The target is a DUF2203 family protein from Acidobacteriota.

Target sequence: MSRRFTLAEAGRLLPHVGRLIREAVRLKAEMAEAEALLQGVSHQITLSGGMVVDRSRALEARSQRDSSARGLKSALEKIEQTGCVVKDLDVGLVDFPTLFRGSEVYLCWKLDEPAIRFWHGVDEGFAGRKPIDQEFLDNHRGEPAK

Starting binder sequence: SIISVIKFFLSLLKNGDATPESLEKIAEELERMSEEFEKKNSGDDAEEMQEIYEFLIEEVNFAYEMVEDEDRFRRRR

All structures and binding outcomes here are computed, with no experimental measurement behind them.

The first variant carries I6V, F55Y, E58Q and R76N, and is predicted to associate far less readily than the running best, the starting design. It has no reliable pose. In the starting design, binder Phe55 nestles among target Leu38, Val41, Ser42, Ile45, Ala58 and Arg62. A tyrosine hydroxyl may fit poorly in this largely nonpolar site, though the other mutations could contribute.

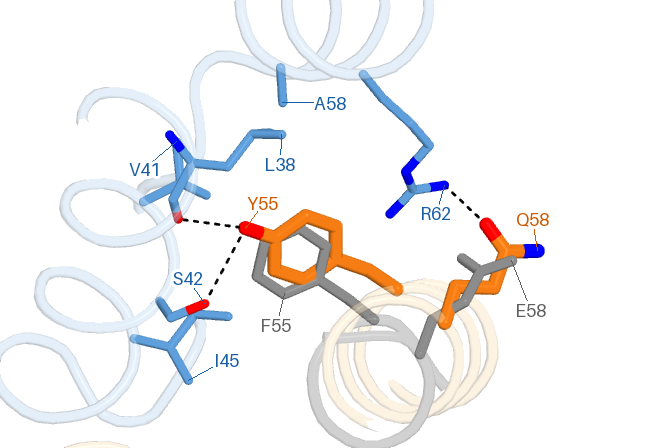
F55Y and E58Q beside target Leu38, Val41, Ile45 and Arg62, with old side chains gray, new ones orange and target residues blue. Throughout, dashed lines are the polar contacts of just the one model drawn; the text goes by what most predictions agree on, which may be fewer bonds.

According to the prediction, the L13A, E51W, E58Q variant binds about as well as the running best, which stays. Binder Ala13 only grazes target Gln39, where leucine packed. Binder Trp51 trades a salt bridge with target Arg55 for packing on Arg55 and Val53, while binder Glu47 takes up the bridge. Binder Gln58 replaces a salt bridge to target Arg62 with a hydrogen bond. Gains and losses may roughly cancel.

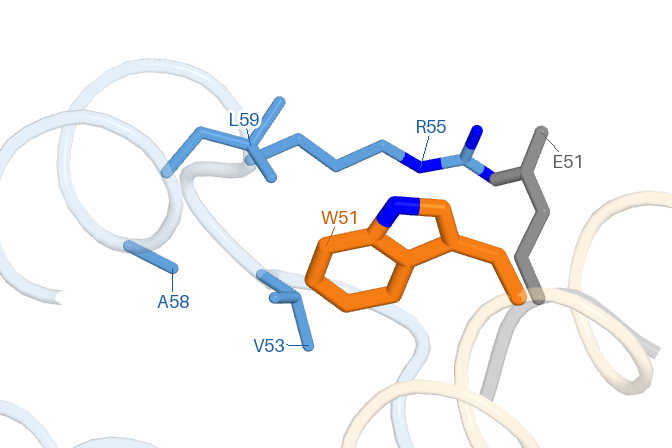
E51W with target Val53, Arg55, Ala58 and Leu59.

For K7L, F55E and F62S, the computed change in binding is a large decrease. No dependable pose emerges. Binder Lys7 had rested on target Thr46 and binder Phe62 on target Arg65. The variant removes two aromatic rings and puts a carboxylate where binder Phe55 met nonpolar side chains, probably a costly place to bury charge.

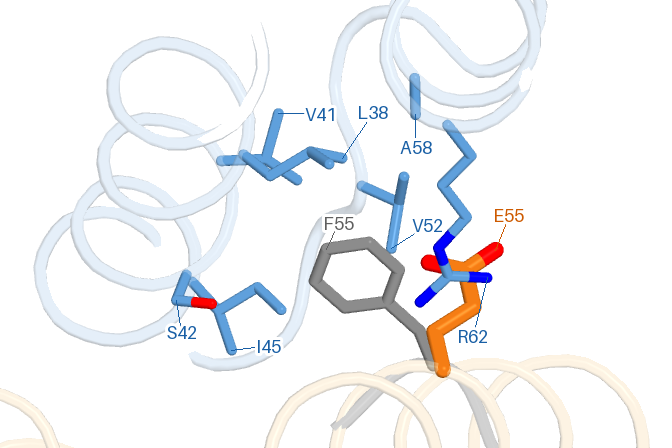
F55E, overlaid on the earlier pose, with target Leu38, Val41, Ile45 and Arg62.

Against the running best, the L10F, F55Y, E58D variant is predicted to be far weaker. Its placement is uncertain. Binder Leu10, which lay against target Gln39, Ser42 and His43, becomes bulkier, and the acid that paired with target Arg62 becomes shorter. The recurrence of F55Y casts suspicion on the hydroxyl without isolating it.

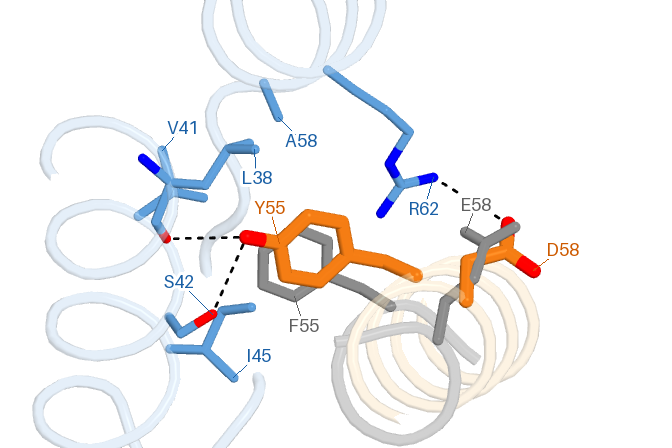
F55Y and E58D near target Leu38, Val41, Ile45 and Arg62.

With F8E, D45G and E59M, the binder is expected to associate far less readily, and the model cannot settle on a pose. Of the replaced binder residues, only Glu59 held steady contact, packing on target Leu38 and bridging to target Arg62 and Arg65. Methionine cannot form those salt bridges, although the other mutations might also disturb the binder's helices.

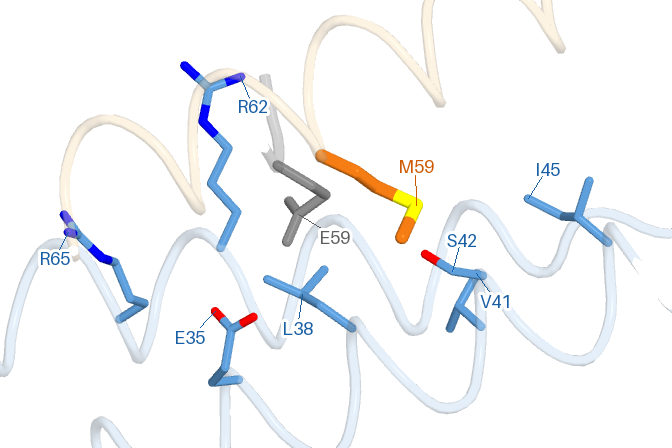
E59M among target Glu35, Leu38, Arg62 and Arg65.

The I52V, L56V, E58D, E65D variant binds worse than the running best, according to the prediction. Binder Val52 keeps target Ile45 but loses Met51 and Val52 on the target's loop, and binder Val56 hardly reaches Ile45. Binder Asp58 still pairs with target Arg62, and binder position 65 makes no steady contact before or after. Thinner nonpolar packing is a plausible cause.

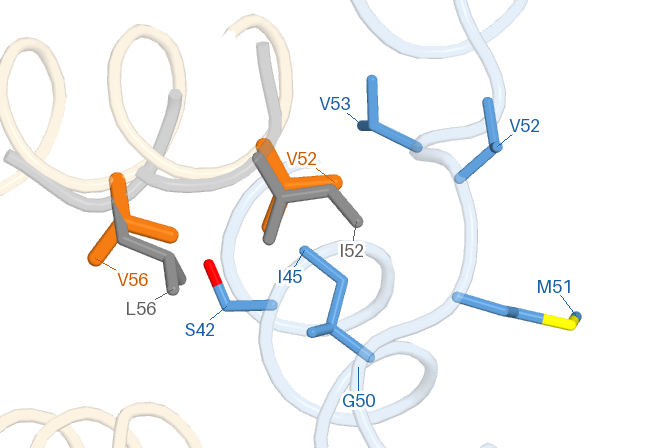
I52V and L56V facing target Ile45, Met51 and Val52.

The mutations I52F, E58A, F62Y and R76K bring a large decrease in predicted binding. There is no trustworthy pose to inspect. Phenylalanine may crowd the space binder Ile52 filled beside target Ile45, alanine removes the salt bridge to target Arg62, and the binder ring that lay on target Arg65 gains a hydroxyl. Their effects cannot be separated.

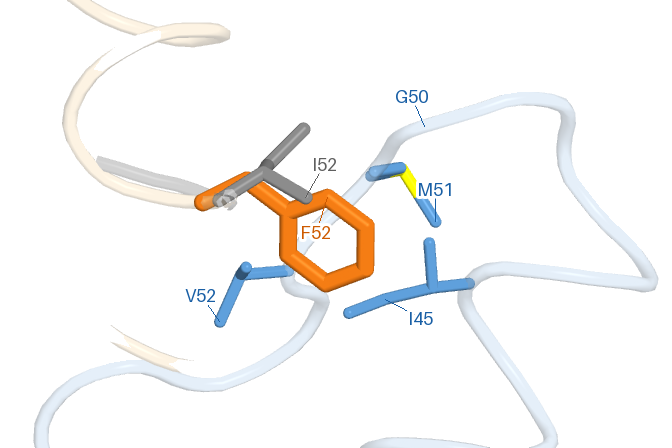
I52F, overlaid on the earlier pose, with target Ile45, Gly50, Met51 and Val52.

The L10D, E58S, F62Y variant is computed to be far weaker than the running best. It too lacks a convincing pose. Aspartate puts a short, charged group where binder Leu10 packed along the target helix at Gln39, Ser42 and His43, which probably hurts. As in the previous variant, the bridge to target Arg62 goes and binder Phe62 becomes tyrosine.

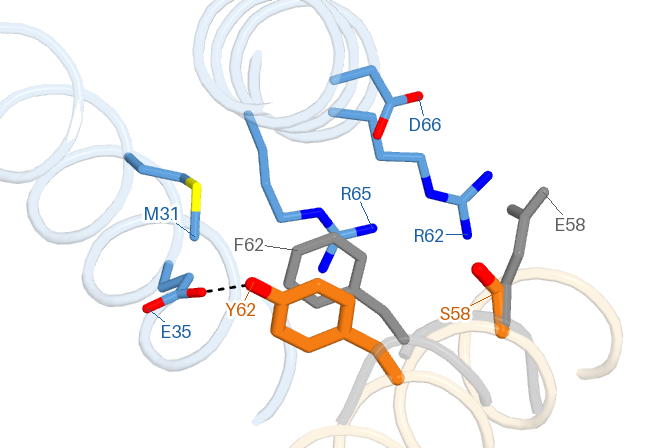
F62Y and E58S near target Met31, Glu35, Arg62 and Arg65.

A binder with F55E, E58Y, F62E and R77M is predicted to associate far less readily, with no well-defined pose. Binder Arg77 had only brushed target Val86 and Lys87, so the loss of both interface phenylalanines seems more important. Acids might look suited to target Arg62 and Arg65, but they cannot reproduce the packing of the rings.

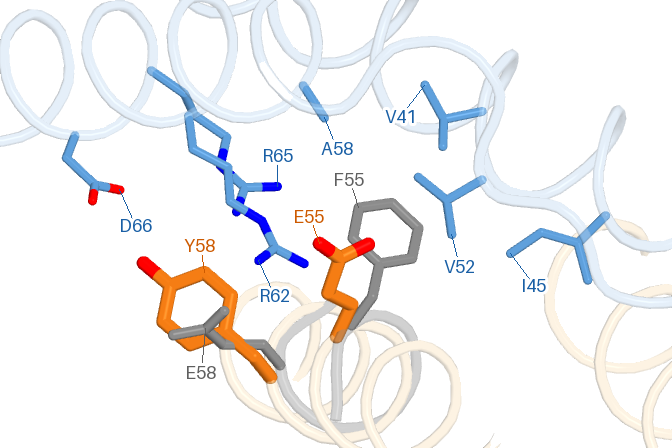
F55E and E58Y, overlaid on the earlier pose, with target Val41, Ile45, Arg62 and Arg65.

According to the prediction, the I52K, F55V, R76Y variant binds far worse than the running best. The model finds no firm placement. Lysine brings charge to the patch of target Ile45, Met51 and Val52 that binder Ile52 covered. Valine, although nonpolar, is probably too small to fill the space left by binder Phe55.

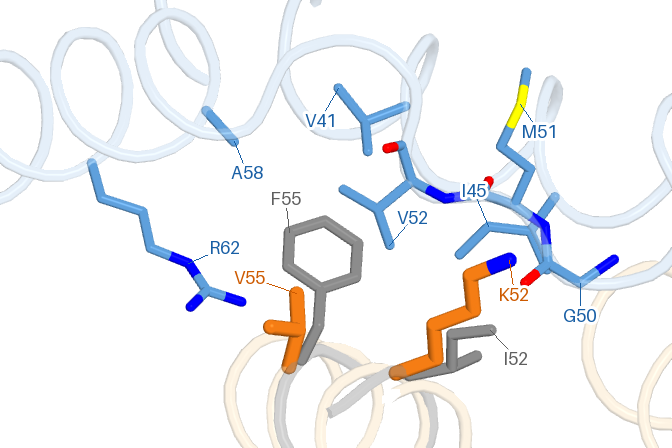
F55V and I52K, overlaid on the earlier pose, with target Val41, Ile45, Met51 and Val52.

For L56V, E59D and F62D, computed binding shows a large decrease. The pose is again unresolved. All three binder side chains shrink, having previously reached target Ile45, Leu38, Arg62 and Arg65 between them. The two aspartates also put negative charge near target Glu35, which binder Glu59 already approached, so repulsion may add to lost packing.

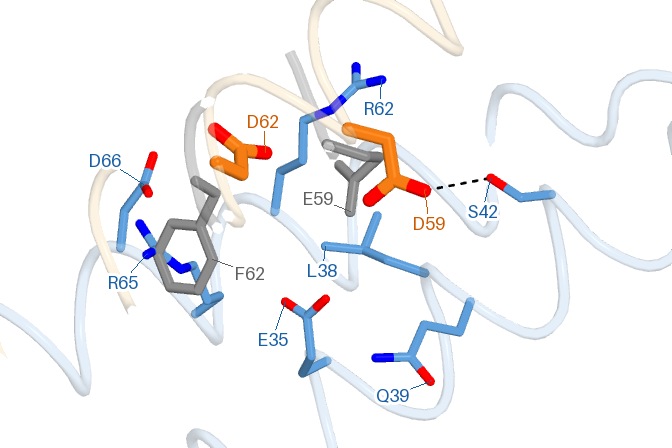
E59D and F62D near target Glu35, Leu38, Arg62 and Arg65.

The D45G, I52T, L56M variant is predicted to be stronger than the running best and replaces it, carrying all three mutations forward. Binder Thr52 retains packing on target Ile45 and, in place of the contacts with target Met51 and Val52, packs on target Gly50 and hydrogen-bonds to its backbone. Binder Met56 reaches target Ser42 as well as Ile45, while binder Gly45 makes no steady contact. Elsewhere, binder Phe62 gains target Met31, binder Phe55 loses Ser42 and binder Glu59 loses Leu38. Threonine plausibly suits this spot by offering a methyl group for packing and a hydroxyl for the loop backbone, though no mutation is isolated.

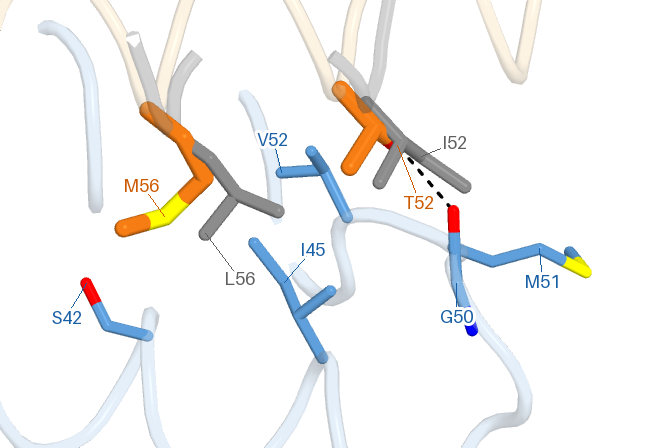
I52T and L56M with target Ser42, Ile45 and Gly50.

With F9Y, K14E and E59R, the binder is expected to associate far less readily than the new running best. It adopts a different pose. Binder Arg59 pairs with target Glu35 and packs on Ala32, giving up the old bridges to target Arg62 and Arg65. Binder Glu14 meets target Arg70 and Lys73, and binder Tyr9 skims target Met31 and Glu35, where neither position had steady contact before. These contacts do not explain the drop, but they show that new salt bridges need not improve a design.

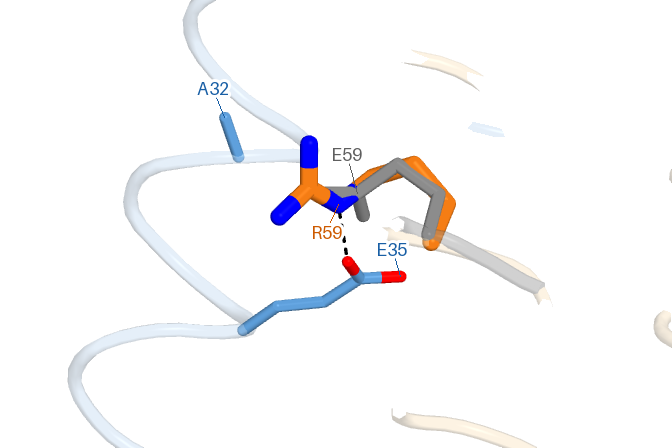
E59R with target Ala32 and Glu35, the old binder overlaid on the new pose.

According to the prediction, the K14E, E58D, E59R, A63S variant binds better, and it becomes the running best with all four mutations kept. Binder Glu59 had sat close to the like-charged target Glu35. Arginine turns that into a salt bridge, packs on target Leu38 and hydrogen-bonds to target Gln39 and Ser42. Binder Asp58 bridges to target Arg62 and Arg65, where Glu58 had only packed on Arg62, and binder Glu54 also pairs with Arg62. Binder Glu14 gains hydrogen bonds to target Gln39 and His43, and binder Ser63 makes no steady contact. Binder Ile6 and Leu13 lose some packing.

K14E and E59R also appear in the previous variant, so their value evidently depends on context. Asp58 may take over the arginine pairing that binder position 59 gives up, although the absence of F9Y or the addition of A63S could also matter.

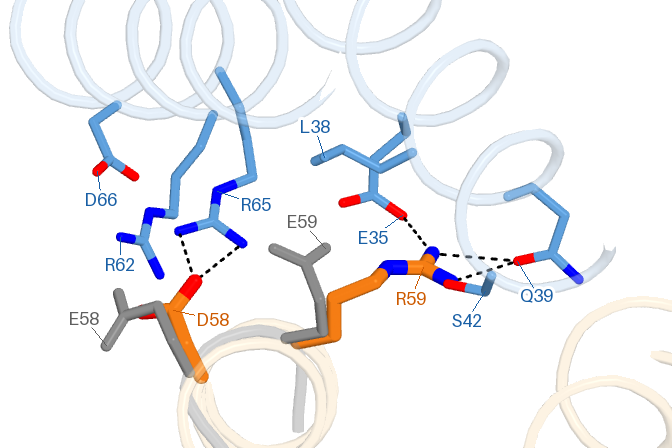
E59R and E58D among target Glu35, Gln39, Ser42, Arg62 and Arg65.

The mutations K7R, L10F and E14L give a decrease in computed binding. Binder Phe10 adds target Gln39 to the packing on Ser42 and His43, but binder Arg7 scarcely meets target Thr46, on which lysine rested. Binder Leu14 cannot make glutamate's hydrogen bonds to Gln39 and His43. The extra packing apparently fails to cover those losses.

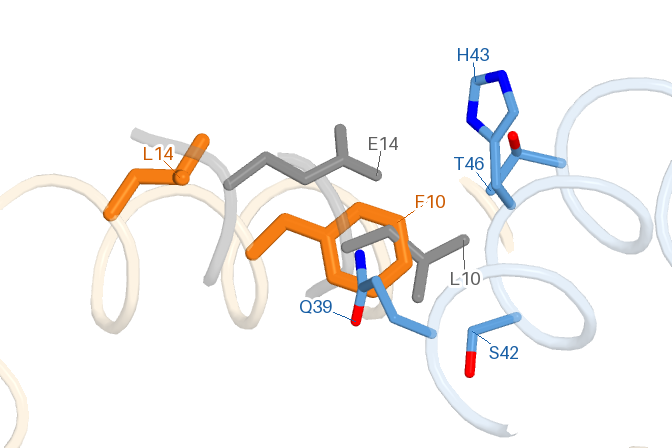
L10F and E14L beside target Gln39, Ser42, His43 and Thr46.

Compared with the running best, the E48N, T52S, M56Q variant is predicted to be weaker. Binder Asn48 still packs on target Met51. Binder Ser52 keeps the hydrogen bonds to the backbone of target Gly50 and Val52 but loses threonine's packing on Ile45 and Gly50, suggesting that the methyl group matters. Binder Gln56 swaps packing on target Ser42 for a hydrogen bond, and binder Glu14 loses its bonds to target Gln39 and His43.

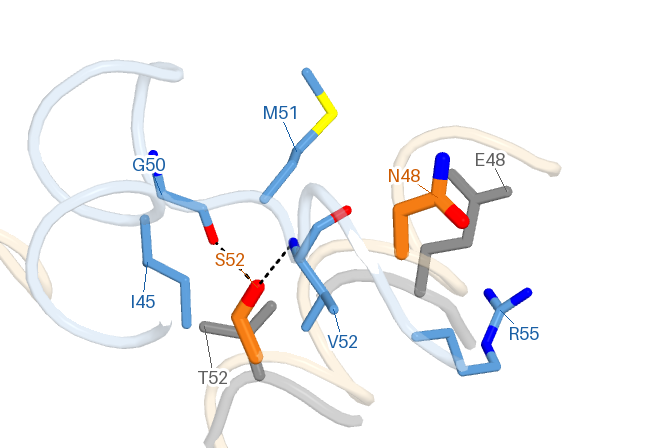
T52S and E48N with target Ile45, Gly50, Met51 and Val52.

The M56L, D58S, F62Y, M66H variant is expected to associate far less readily, and its pose is unreliable. Serine removes binder Asp58's bridges to target Arg62 and Arg65. In the running best, binder Phe62 lies against target Met31, Glu35, Arg65 and Ala69, with binder Met66 also on Met31, and more polar replacements may suit this patch poorly. Every F62Y variant fares badly, though always alongside the loss of the acid at binder position 58.

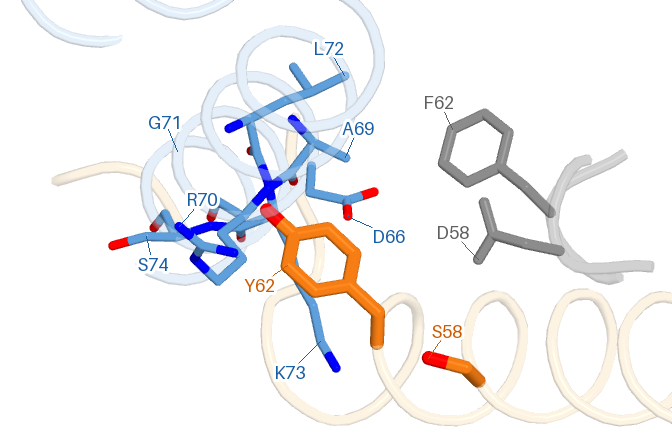
F62Y and D58S, overlaid on the earlier pose, with target Asp66, Ala69, Arg70 and Lys73.

According to the prediction, the F9Y, E54D, M56E, R59Q variant binds far worse than the running best. No clear pose results. Glutamine cannot keep binder Arg59's salt bridge to target Glu35, glutamate puts charge where binder Met56 packed on target Ser42, and binder Asp54 has less reach toward target Arg62. F9Y again accompanies a large drop, but is never tested alone.

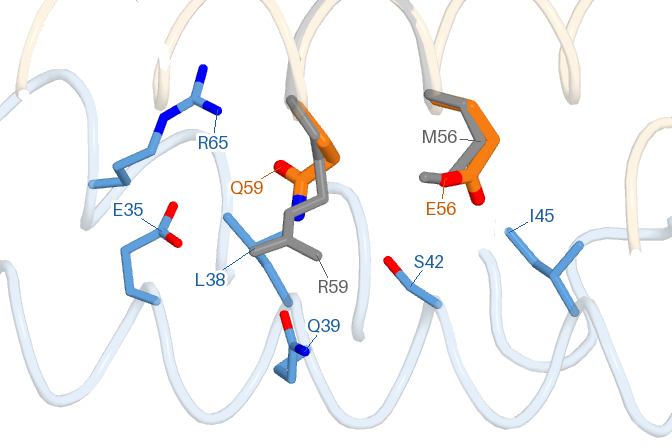
R59Q and M56E, overlaid on the earlier pose, with target Glu35, Leu38, Gln39 and Ser42.

The best design overall carries K14E, D45G, I52T, L56M, E58D, E59R and A63S. It is predicted to bind far better than the starting design, with a confidently modelled interface.

Final binder sequence: SIISVIKFFLSLLENGDATPESLEKIAEELERMSEEFEKKNSGDGAEEMQETYEFMIDRVNFSYEMVEDEDRFRRRR

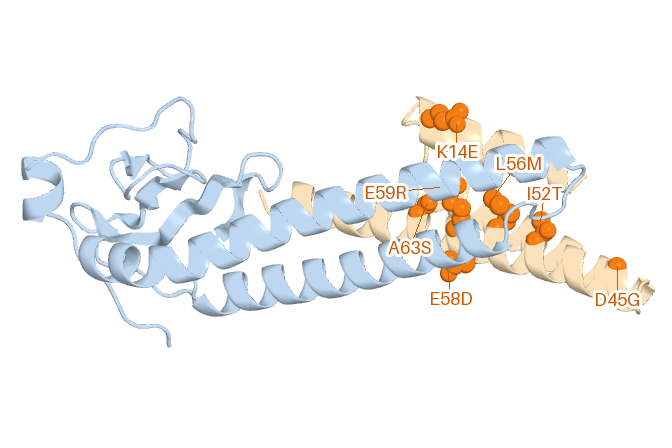
The final complex, with the target pale blue, the binder pale orange and side chains that differ from the start as orange spheres.

The predictions favor a binder whose third helix carries most of the interface, with phenylalanine at position 55 against target Leu38, Val41, Ile45 and Ala58, and another at position 62 against target Met31, Glu35, Arg65 and Ala69. They favor threonine at binder position 52, combining packing on target Ile45 with hydrogen bonds to the loop backbone, and a long nonpolar side chain such as methionine at binder position 56. On the binder's first helix, Ile3, Ile6 and Lys7 cover target Thr46, Leu10 packs on target Ser42 and His43, and Glu14 bonds to target Gln39 and His43.

Around this packing, the favored charges work as a set: binder Arg59 faces target Glu35, while binder Glu54 and Asp58 face target Arg62, with Asp58 also reaching Arg65. Binder Glu51 pairs with target Arg55 but appears more replaceable. The predictions disfavor replacing either phenylalanine, even with tyrosine, putting charge at binder positions 10, 52 or 56, and trimming away the packing at 52 and 56. Because every variant combines several mutations, these preferences remain inferences.